Student: The target is a DUF1566 domain-containing protein from Actinomycetota. Its site is an exposed strand edge beside a helical patch, and the binder is a 69-residue minibinder.

Target sequence: MQPGTTFGSWKYLEVAPSTWNGENEPVVPFCPPTFTSLLTSVLTGKGLTNTSAIITQCVTTSADSFVAAKVASNYRGGGKSDWYLPSKDELALLYDKRTIIGKTSSGAQYWSSSQDSLVKSWAMDLGTGVTSSEVNGRDMYIRPIRTFG

Starting binder: QLPPDELPHFFIRGGGIVRGEFIDENGNTVRFVATSLEERDDSVVLRYRLAEEADDPDVPLREVTLPYQ

Here is the predicted structure of the unmutated complex.
Amino acid sequence: MQPGTTFGSWKYLEVAPSTWNGENEPVVPFCPPTFTSLLTSVLTGKGLTNTSAIITQCVTTSADSFVAAKVASNYRGGGKSDWYLPSKDELALLYDKRTIIGKTSSGAQYWSSSQDSLVKSWAMDLGTGVTSSEVNGRDMYIRPIRTFG
Amino acid sequence: QLPPDELPHFFIRGGGIVRGEFIDENGNTVRFVATSLEERDDSVVLRYRLAEEADDPDVPLREVTLPYQ
């Protein structure tokens, strides 16, 4: 247990709007290759670290850059460069605020940055709050966030 | 177990508008629509209307400075 790391380092969360990639949000895989270790945390406040770890493991060449964590980290909305893929528990915060974030349609599953196993990772339907463990090669929506404070 | 005052203030941007919620000095949730959000070294400044005021351009903008922890 790591006291202070969940909320002690940030107070504000910004969510990219549903139009962050134009008319339609992109669908991308988590990471098709099998991971050799569990690098990530489900905890609030860990999404940025998770995103960096996923990029390091999954993006070995420029041709492999179309994966959830890298696409999220490339977003530059508001002139910011600190966007990332939310952890499982950060997606739960987005669900709690679903009436504000503007994209809550049923059946729309979003990747978290949190692994469940070497071959599956956590996703959430932001309309229902239901989590599921999904194979890493599956194309699903992403919604970048950033935290500051 | 998260303390109540550790819930993040929550913002979303699109089309030059920032929407969200912040927790005021009394612990109340304020739902807002803002025309600007300025990040400072130790705070953020919003110029905003309450969500229920957002459709009335005659309502003057409110302003709040929200400190970082």

How do they meet?

Tutor: Structures and effects on binding alike are computed here, not measured. The binder's first strand pairs with the backbone of target Lys11, Leu13 and Val15, while binder Phe10 reaches toward target Leu94, Ile100 and Ile101. Each step alters the reference, the best binder so far, and is compared with it.

Student: Binder Arg13 forms a salt bridge with target Glu14 but lies near the positive target Arg146. Is p.Arg13Glu a help, a hindrance, or neither?

Tutor: Neither, really, in the prediction, so the reference stays. The glutamate sits near the like charge of target Glu14 but gains hydrogen bonds to the backbone of target Val15 and Gly78. Those effects may cancel.

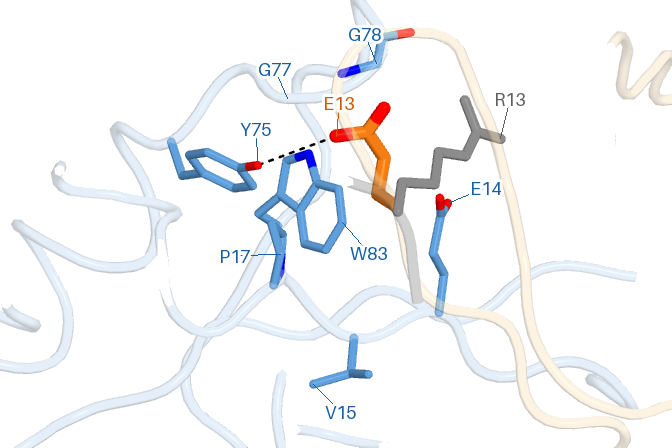
Binder p.Arg13Glu, old side chain gray and new orange, with target residues including Glu14, Val15 and Gly78 in blue. Throughout, dashed lines are the polar contacts of just the one model drawn; only those that persist from model to model count as bonds in the text.

Student: Binder Glu39, on the third strand, pairs with target Lys80 and Arg146 and rests against target Phe148. Does p.Glu39Leu lose or gain affinity?

Tutor: It loses predicted affinity, and no reliable placement emerges. Leucine cannot form salt bridges, which probably matter more here than extra nonpolar surface.

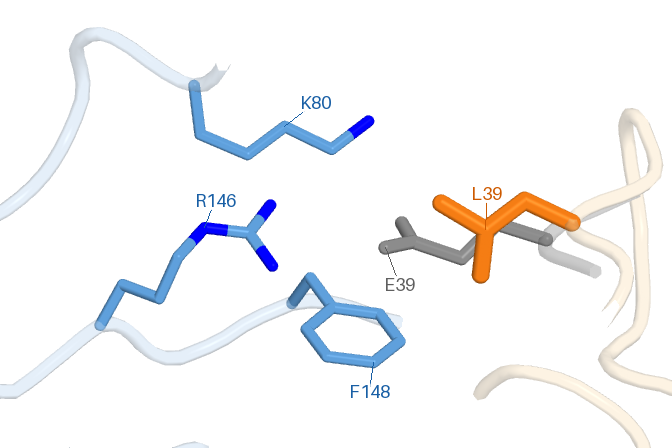
Binder p.Glu39Leu with target Lys80, Arg146 and Phe148.

Student: Binder Glu6 grazes target Phe7, binder Arg13 pairs with target Glu14, and the backbone of binder Pro67 hydrogen-bonds to target Tyr12. How does p.Glu6Val/p.Arg13Gln/p.Pro67Ile change binding?

Tutor: It erodes modelled binding. The arrangement is uncertain, and no single substitution can be blamed.

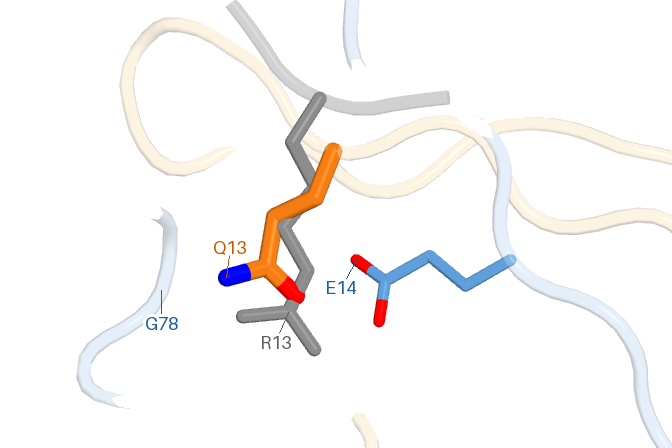
Binder p.Arg13Gln with target Glu14 and Gly78.

Student: Binder Glu21, on the second strand, makes a salt bridge to target Lys97. If it changed along with the binder's salt-bridging Arg13 and Glu39, as p.Arg13Phe/p.Glu21Gln/p.Glu39Asp, would binding get stronger?

Tutor: No, it is expected to weaken instead, with no dependable structure. Removing two charges and shortening a third side chain plausibly disrupts those pairings.

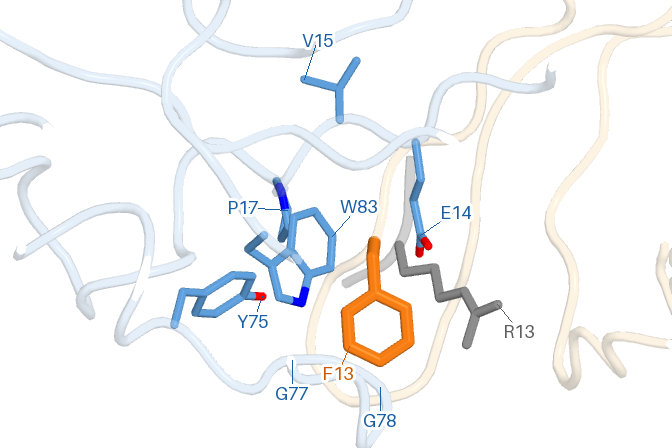
Binder p.Arg13Phe with target Glu14, Pro17, Tyr75 and Trp83.

Student: Binder Tyr68, in the tail, lies against target Tyr12, Phe148 and Gly149. Does p.Tyr68Ala bind more tightly or more loosely?

Tutor: More loosely, by the prediction. Its placement is unresolved, but a methyl group probably cannot cover this aromatic patch as the ring does.

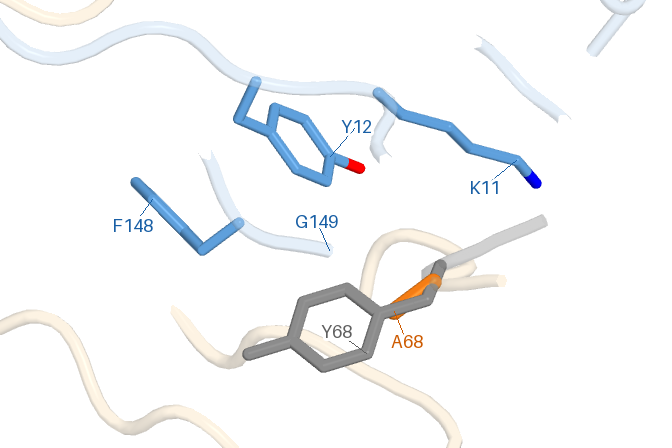
Binder p.Tyr68Ala with target Tyr12, Phe148 and Gly149.

Student: Binder Arg19, on the second strand, has no lasting contact with the target. What is your verdict on p.Arg19Val?

Tutor: A predicted hindrance. The variant finds no clear position, and the contacts do not explain the loss.

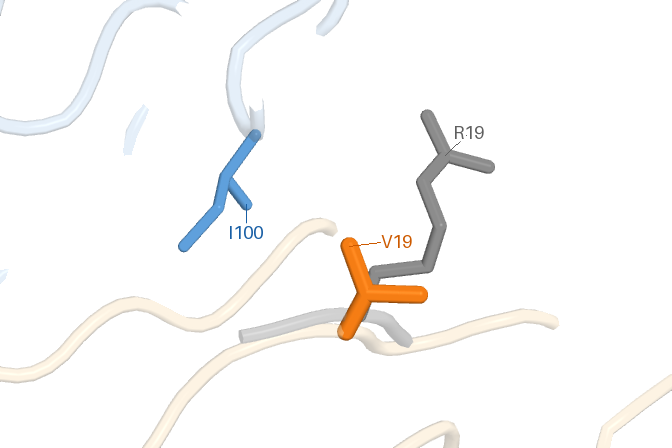
Binder p.Arg19Val, overlaid on the earlier design's pose, with target Ile100.

Student: Back to binder Tyr68, resting on target Tyr12 and Phe148. Does p.Tyr68Val lose or gain affinity?

Tutor: It loses computed affinity, again without a trustworthy complex. Alanine and valine both fall short, suggesting that this spot needs the ring's reach or flat face.

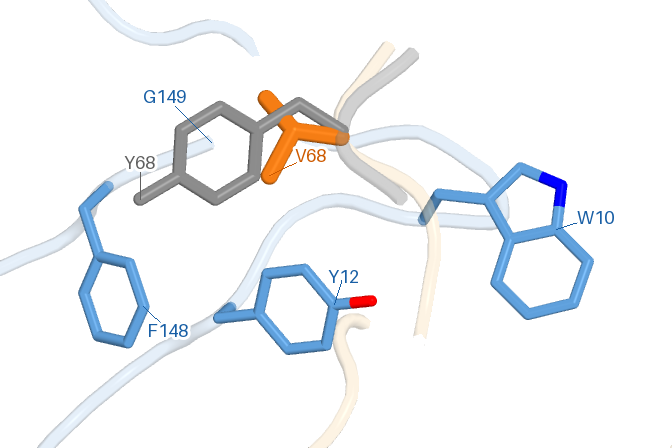
Binder p.Tyr68Val with target Trp10, Tyr12 and Phe148.

Student: Binder Pro8, just before the first strand, touches target Phe7, Tyr12, Leu13 and Leu93. How does p.Pro8Leu change binding?

Tutor: It boosts predicted binding greatly and becomes the reference. The leucine nestles against target Trp10, Tyr12 and Leu13. Binder Arg19 gains a hydrogen bond to the backbone of target Ile100, though binder Pro67 loses its bond to target Tyr12. Removing proline's rigid ring may let the strand settle better while keeping a nonpolar contact.

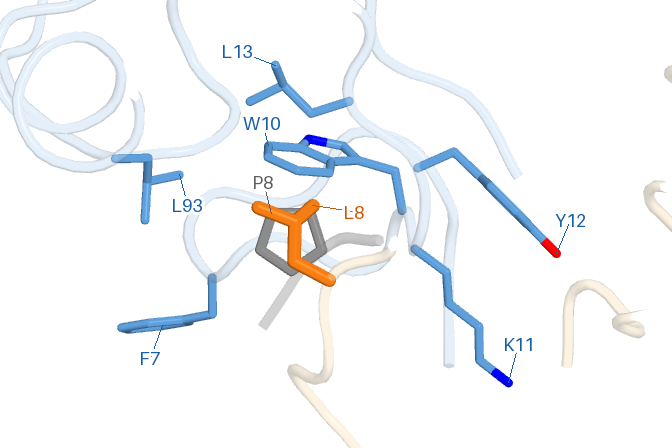
Binder p.Pro8Leu with target Phe7, Trp10, Tyr12 and Leu13.

Student: Binder Ile12 now touches target Val15, Ala16 and Pro17, while binder Glu21 and Glu39 keep their salt bridges. Would p.Ile12Thr/p.Glu21Tyr/p.Glu39Asn strengthen binding?

Tutor: No, modelled binding weakens sharply, and the binder cannot be placed with confidence. Losing both acidic anchors is a plausible cause, though the three effects are entangled.

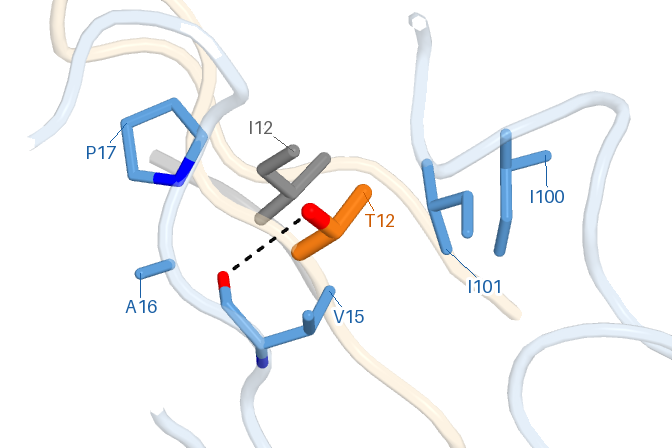
Binder p.Ile12Thr with target Val15, Ala16 and Pro17.

Student: Binder His9 and Phe11 pair with the target strand, the former touching target Lys11 and Tyr12, the latter target Glu14 and Phe148. Does p.His9Ile/p.Phe11Ile/p.Glu39Ala, which also replaces the partner of target Lys80 and Arg146, bind more tightly or more loosely?

Tutor: Far more loosely, the prediction says. No firm structure is available, but losing an aromatic ring and those salt bridges together could explain it.

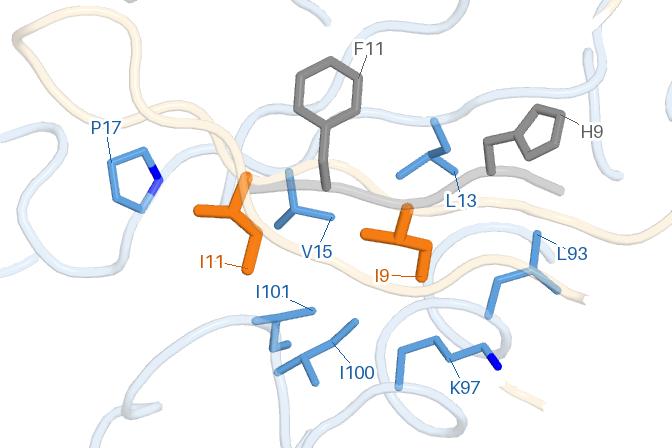
Binder p.His9Ile/p.Phe11Ile with target Leu13, Val15, Lys97 and Ile100.

Student: Binder Gly14, on the first strand, holds no persistent contact. Is p.Gly14Asp a help, a hindrance, or neither?

Tutor: A help, as computed, and it joins p.Pro8Leu in the reference. The aspartate meets target Pro17, and binder Glu21 now also leans on target Lys97. Having a side chain here probably extends the interface.

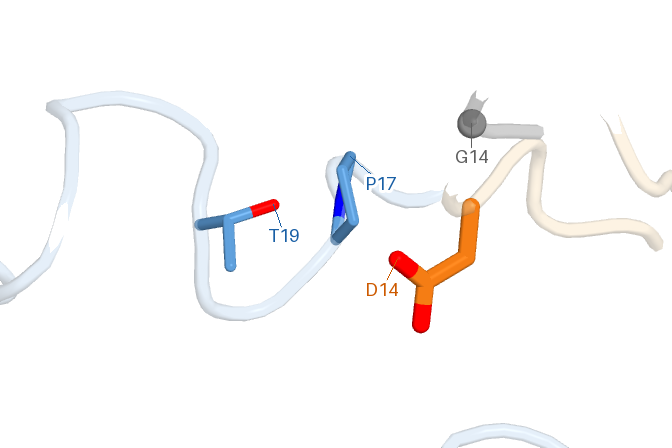
Binder p.Gly14Asp with target Pro17 and Thr19.

Student: Binder Phe11 lies against target Leu13, Glu14 and Phe148. Does p.Phe11Tyr lose or gain affinity?

Tutor: Neither gain nor loss is predicted, so the reference stands. Tyrosine keeps the packing and adds a hydrogen bond to target Glu14, which may only repay the cost of displacing water.

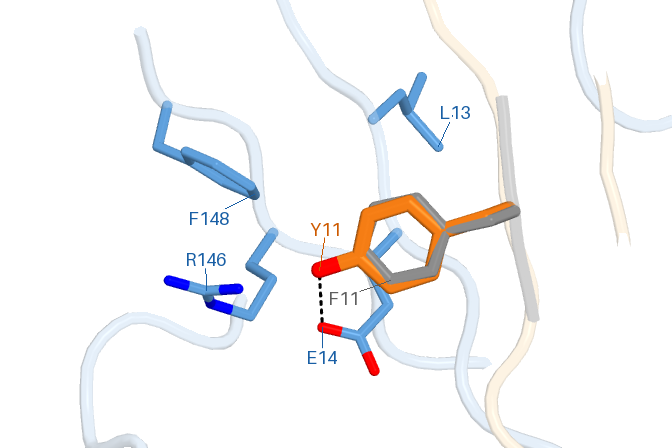
Binder p.Phe11Tyr with target Leu13, Glu14 and Phe148.

Student: Binder Ile12 contacts target Val15, Ala16, Pro17 and Ile101. How does p.Ile12Lys change binding?

Tutor: It erodes computed binding. The binder shifts, and the lysine hydrogen-bonds to the backbone of target Ile100 and Ile101, while binder Arg19 loses its bonds to both. The two positive side chains may be competing for one spot.

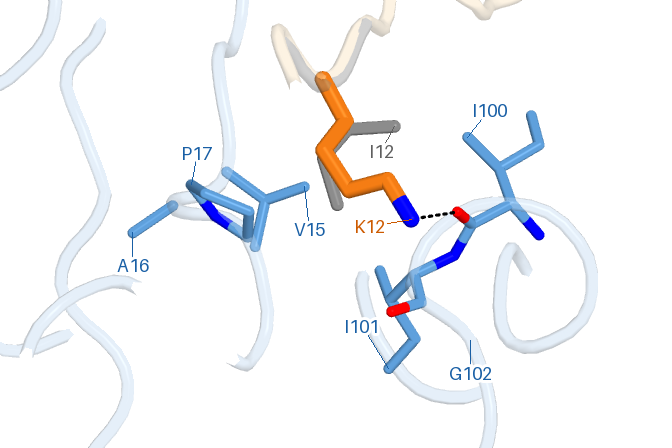
Binder p.Ile12Lys with target Val15, Pro17, Ile100 and Ile101.

Student: In the reference, binder Arg19 keeps those bonds, binder Glu21 meets target Lys97 and Ile100, and binder Asp41, in a loop, has no regular target partner. Would p.Arg19Phe/p.Glu21Ser/p.Asp41Ile bind more strongly?

Tutor: No, it is expected to bind much more weakly. Its position is unclear, but the likely cost is the loss of polar links to the helical patch.

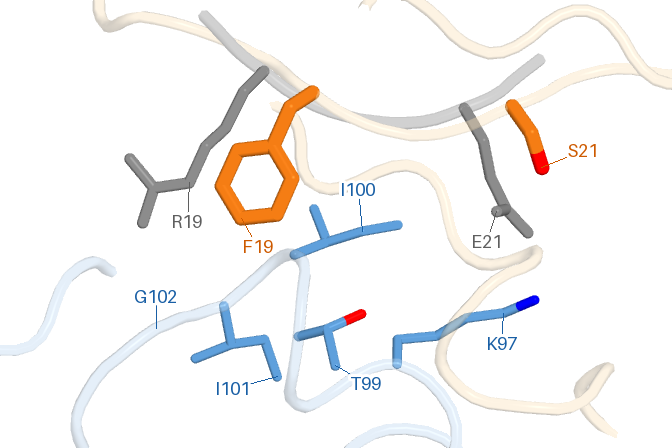
Binder p.Arg19Phe/p.Glu21Ser, overlaid on the earlier design's pose, with target Lys97, Ile100 and Ile101.

Student: And p.Glu21Ala alone, replacing that partner of target Lys97 and Ile100: tighter or looser?

Tutor: Much looser in the prediction. Alanine makes no stable contact, and the binder's first strand loses some packing against target Leu13 and Val15. This isolates binder Glu21, whose salt bridge and packing appear to steady the wider interface.

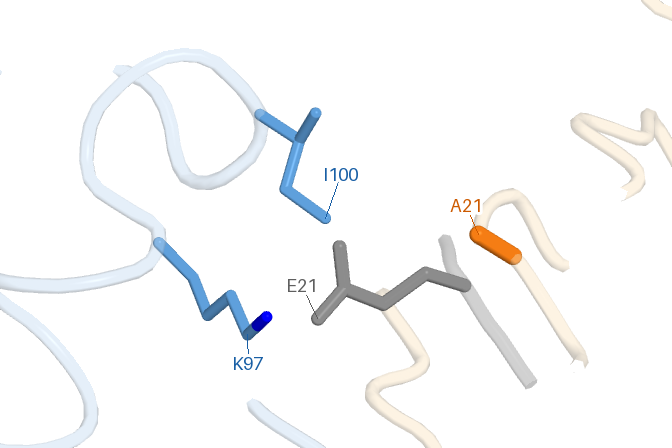
Binder p.Glu21Ala with target Lys97 and Ile100.

Student: Binder Phe10 sits between the target's strand and helical patch, binder Ile12 touches target Val15 and Pro17, and binder Arg19 bonds to target Ile100 and Ile101. Your verdict on p.Phe10Tyr/p.Ile12Phe/p.Arg19Ala?

Tutor: A large predicted hindrance, leaving no credible arrangement. A buried hydroxyl, crowding and lost hydrogen bonds could each contribute.

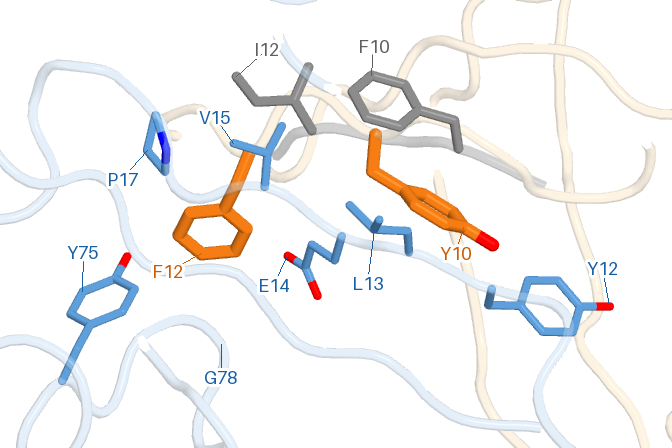
Binder p.Phe10Tyr/p.Ile12Phe, overlaid on the earlier design's pose, with target Leu13, Val15 and Pro17.

Student: Binder loop residues Leu2 and Leu7 touch target Thr44 and Lys11 respectively, and binder Pro67 skims target Lys11 and Tyr12. Does p.Leu2Ile/p.Leu7Val/p.Pro67Gly lose or gain affinity?

Tutor: It loses modelled affinity. The binder moves, and its Ile2 has no steady partner. Binder Val7 makes a backbone hydrogen bond with target Lys11, and binder Gly67 bonds to target Trp10 and Tyr12. These apparently fail to offset the altered packing or glycine's flexibility.

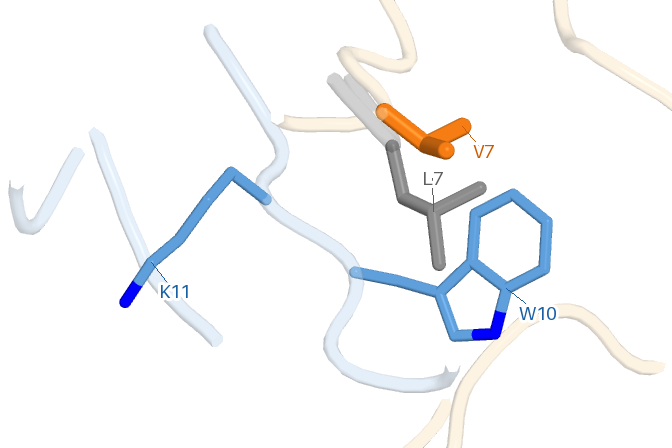
Binder p.Leu7Val with target Trp10 and Lys11.

Student: Binder His9 touches target Lys11 and Tyr12, binder Phe11 touches target Leu13, Glu14 and Phe148, and binder Ile12 lies along target Val15 to Pro17. How does p.His9Leu/p.Phe11Tyr/p.Ile12Thr change binding?

Tutor: It boosts predicted binding and becomes the reference. Binder Leu9 keeps the strand pairing and the contact with target Tyr12. New hydrogen bonds join binder Tyr11 to target Glu14, binder Thr12 to the backbone of target Val15, binder Leu8 to target Lys11, and binder Asp14 to target Thr19, although binder Arg13 loses its salt bridge. The richer bonding may explain the gain, but credit belongs to the set, since p.Phe11Tyr alone is neutral and neither companion is isolated.

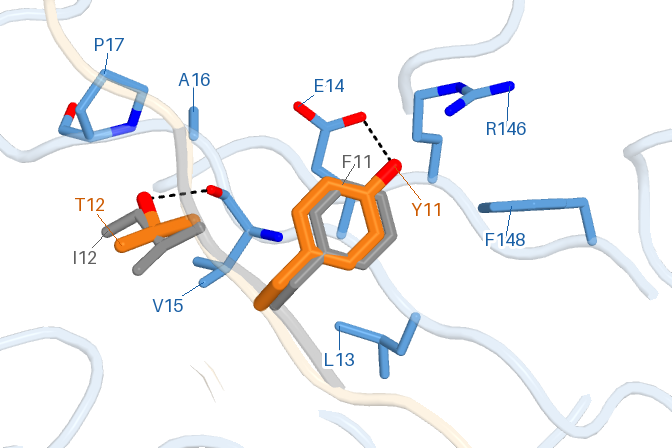
Binder p.Phe11Tyr/p.Ile12Thr with target Glu14, Val15, Pro17 and Phe148.

Student: Which design is best overall?

Tutor: The one from that step, carrying p.Pro8Leu/p.His9Leu/p.Phe11Tyr/p.Ile12Thr/p.Gly14Asp. It is predicted to bind far better than the start, with a confidently modelled interface.

Final binder: QLPPDELLLFYTRDGGIVRGEFIDENGNTVRFVATSLEERDDSVVLRYRLAEEADDPDVPLREVTLPYQ

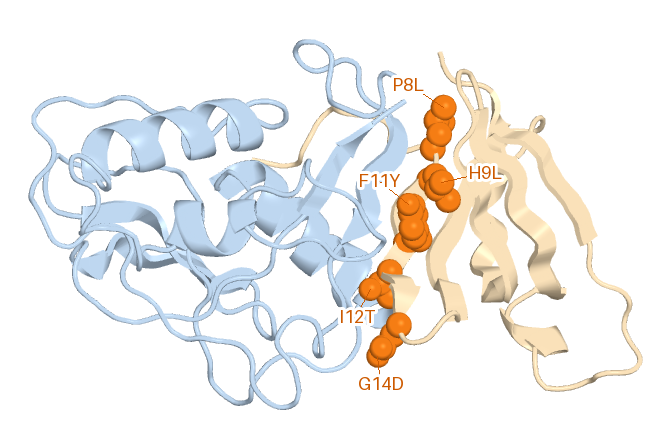
The whole final complex, target pale blue and binder pale orange, with side chains that differ from the start as orange spheres.

Student: So what does this target want from a binder?

Tutor: The predictions favor a strand paired along target Lys11 to Val15, with leucine rather than proline at binder position 8 and aspartate rather than glycine at 14. Between them, binder Leu9, Tyr11 and Thr12 work as a group, and binder Phe10 fills a largely nonpolar pocket, though it is never changed alone.

Around that strand, they favor glutamate at binder position 21 for target Lys97, glutamate at binder position 39 for target Lys80 and Arg146, and a large aromatic at binder position 68 for target Tyr12 and Phe148. Binder Arg19 is worth keeping despite its inconsistent contacts, whereas binder position 13 tolerates a charge reversal in the starting design. They disfavor removing either acidic anchor, shrinking binder Tyr68, or putting lysine at binder position 12.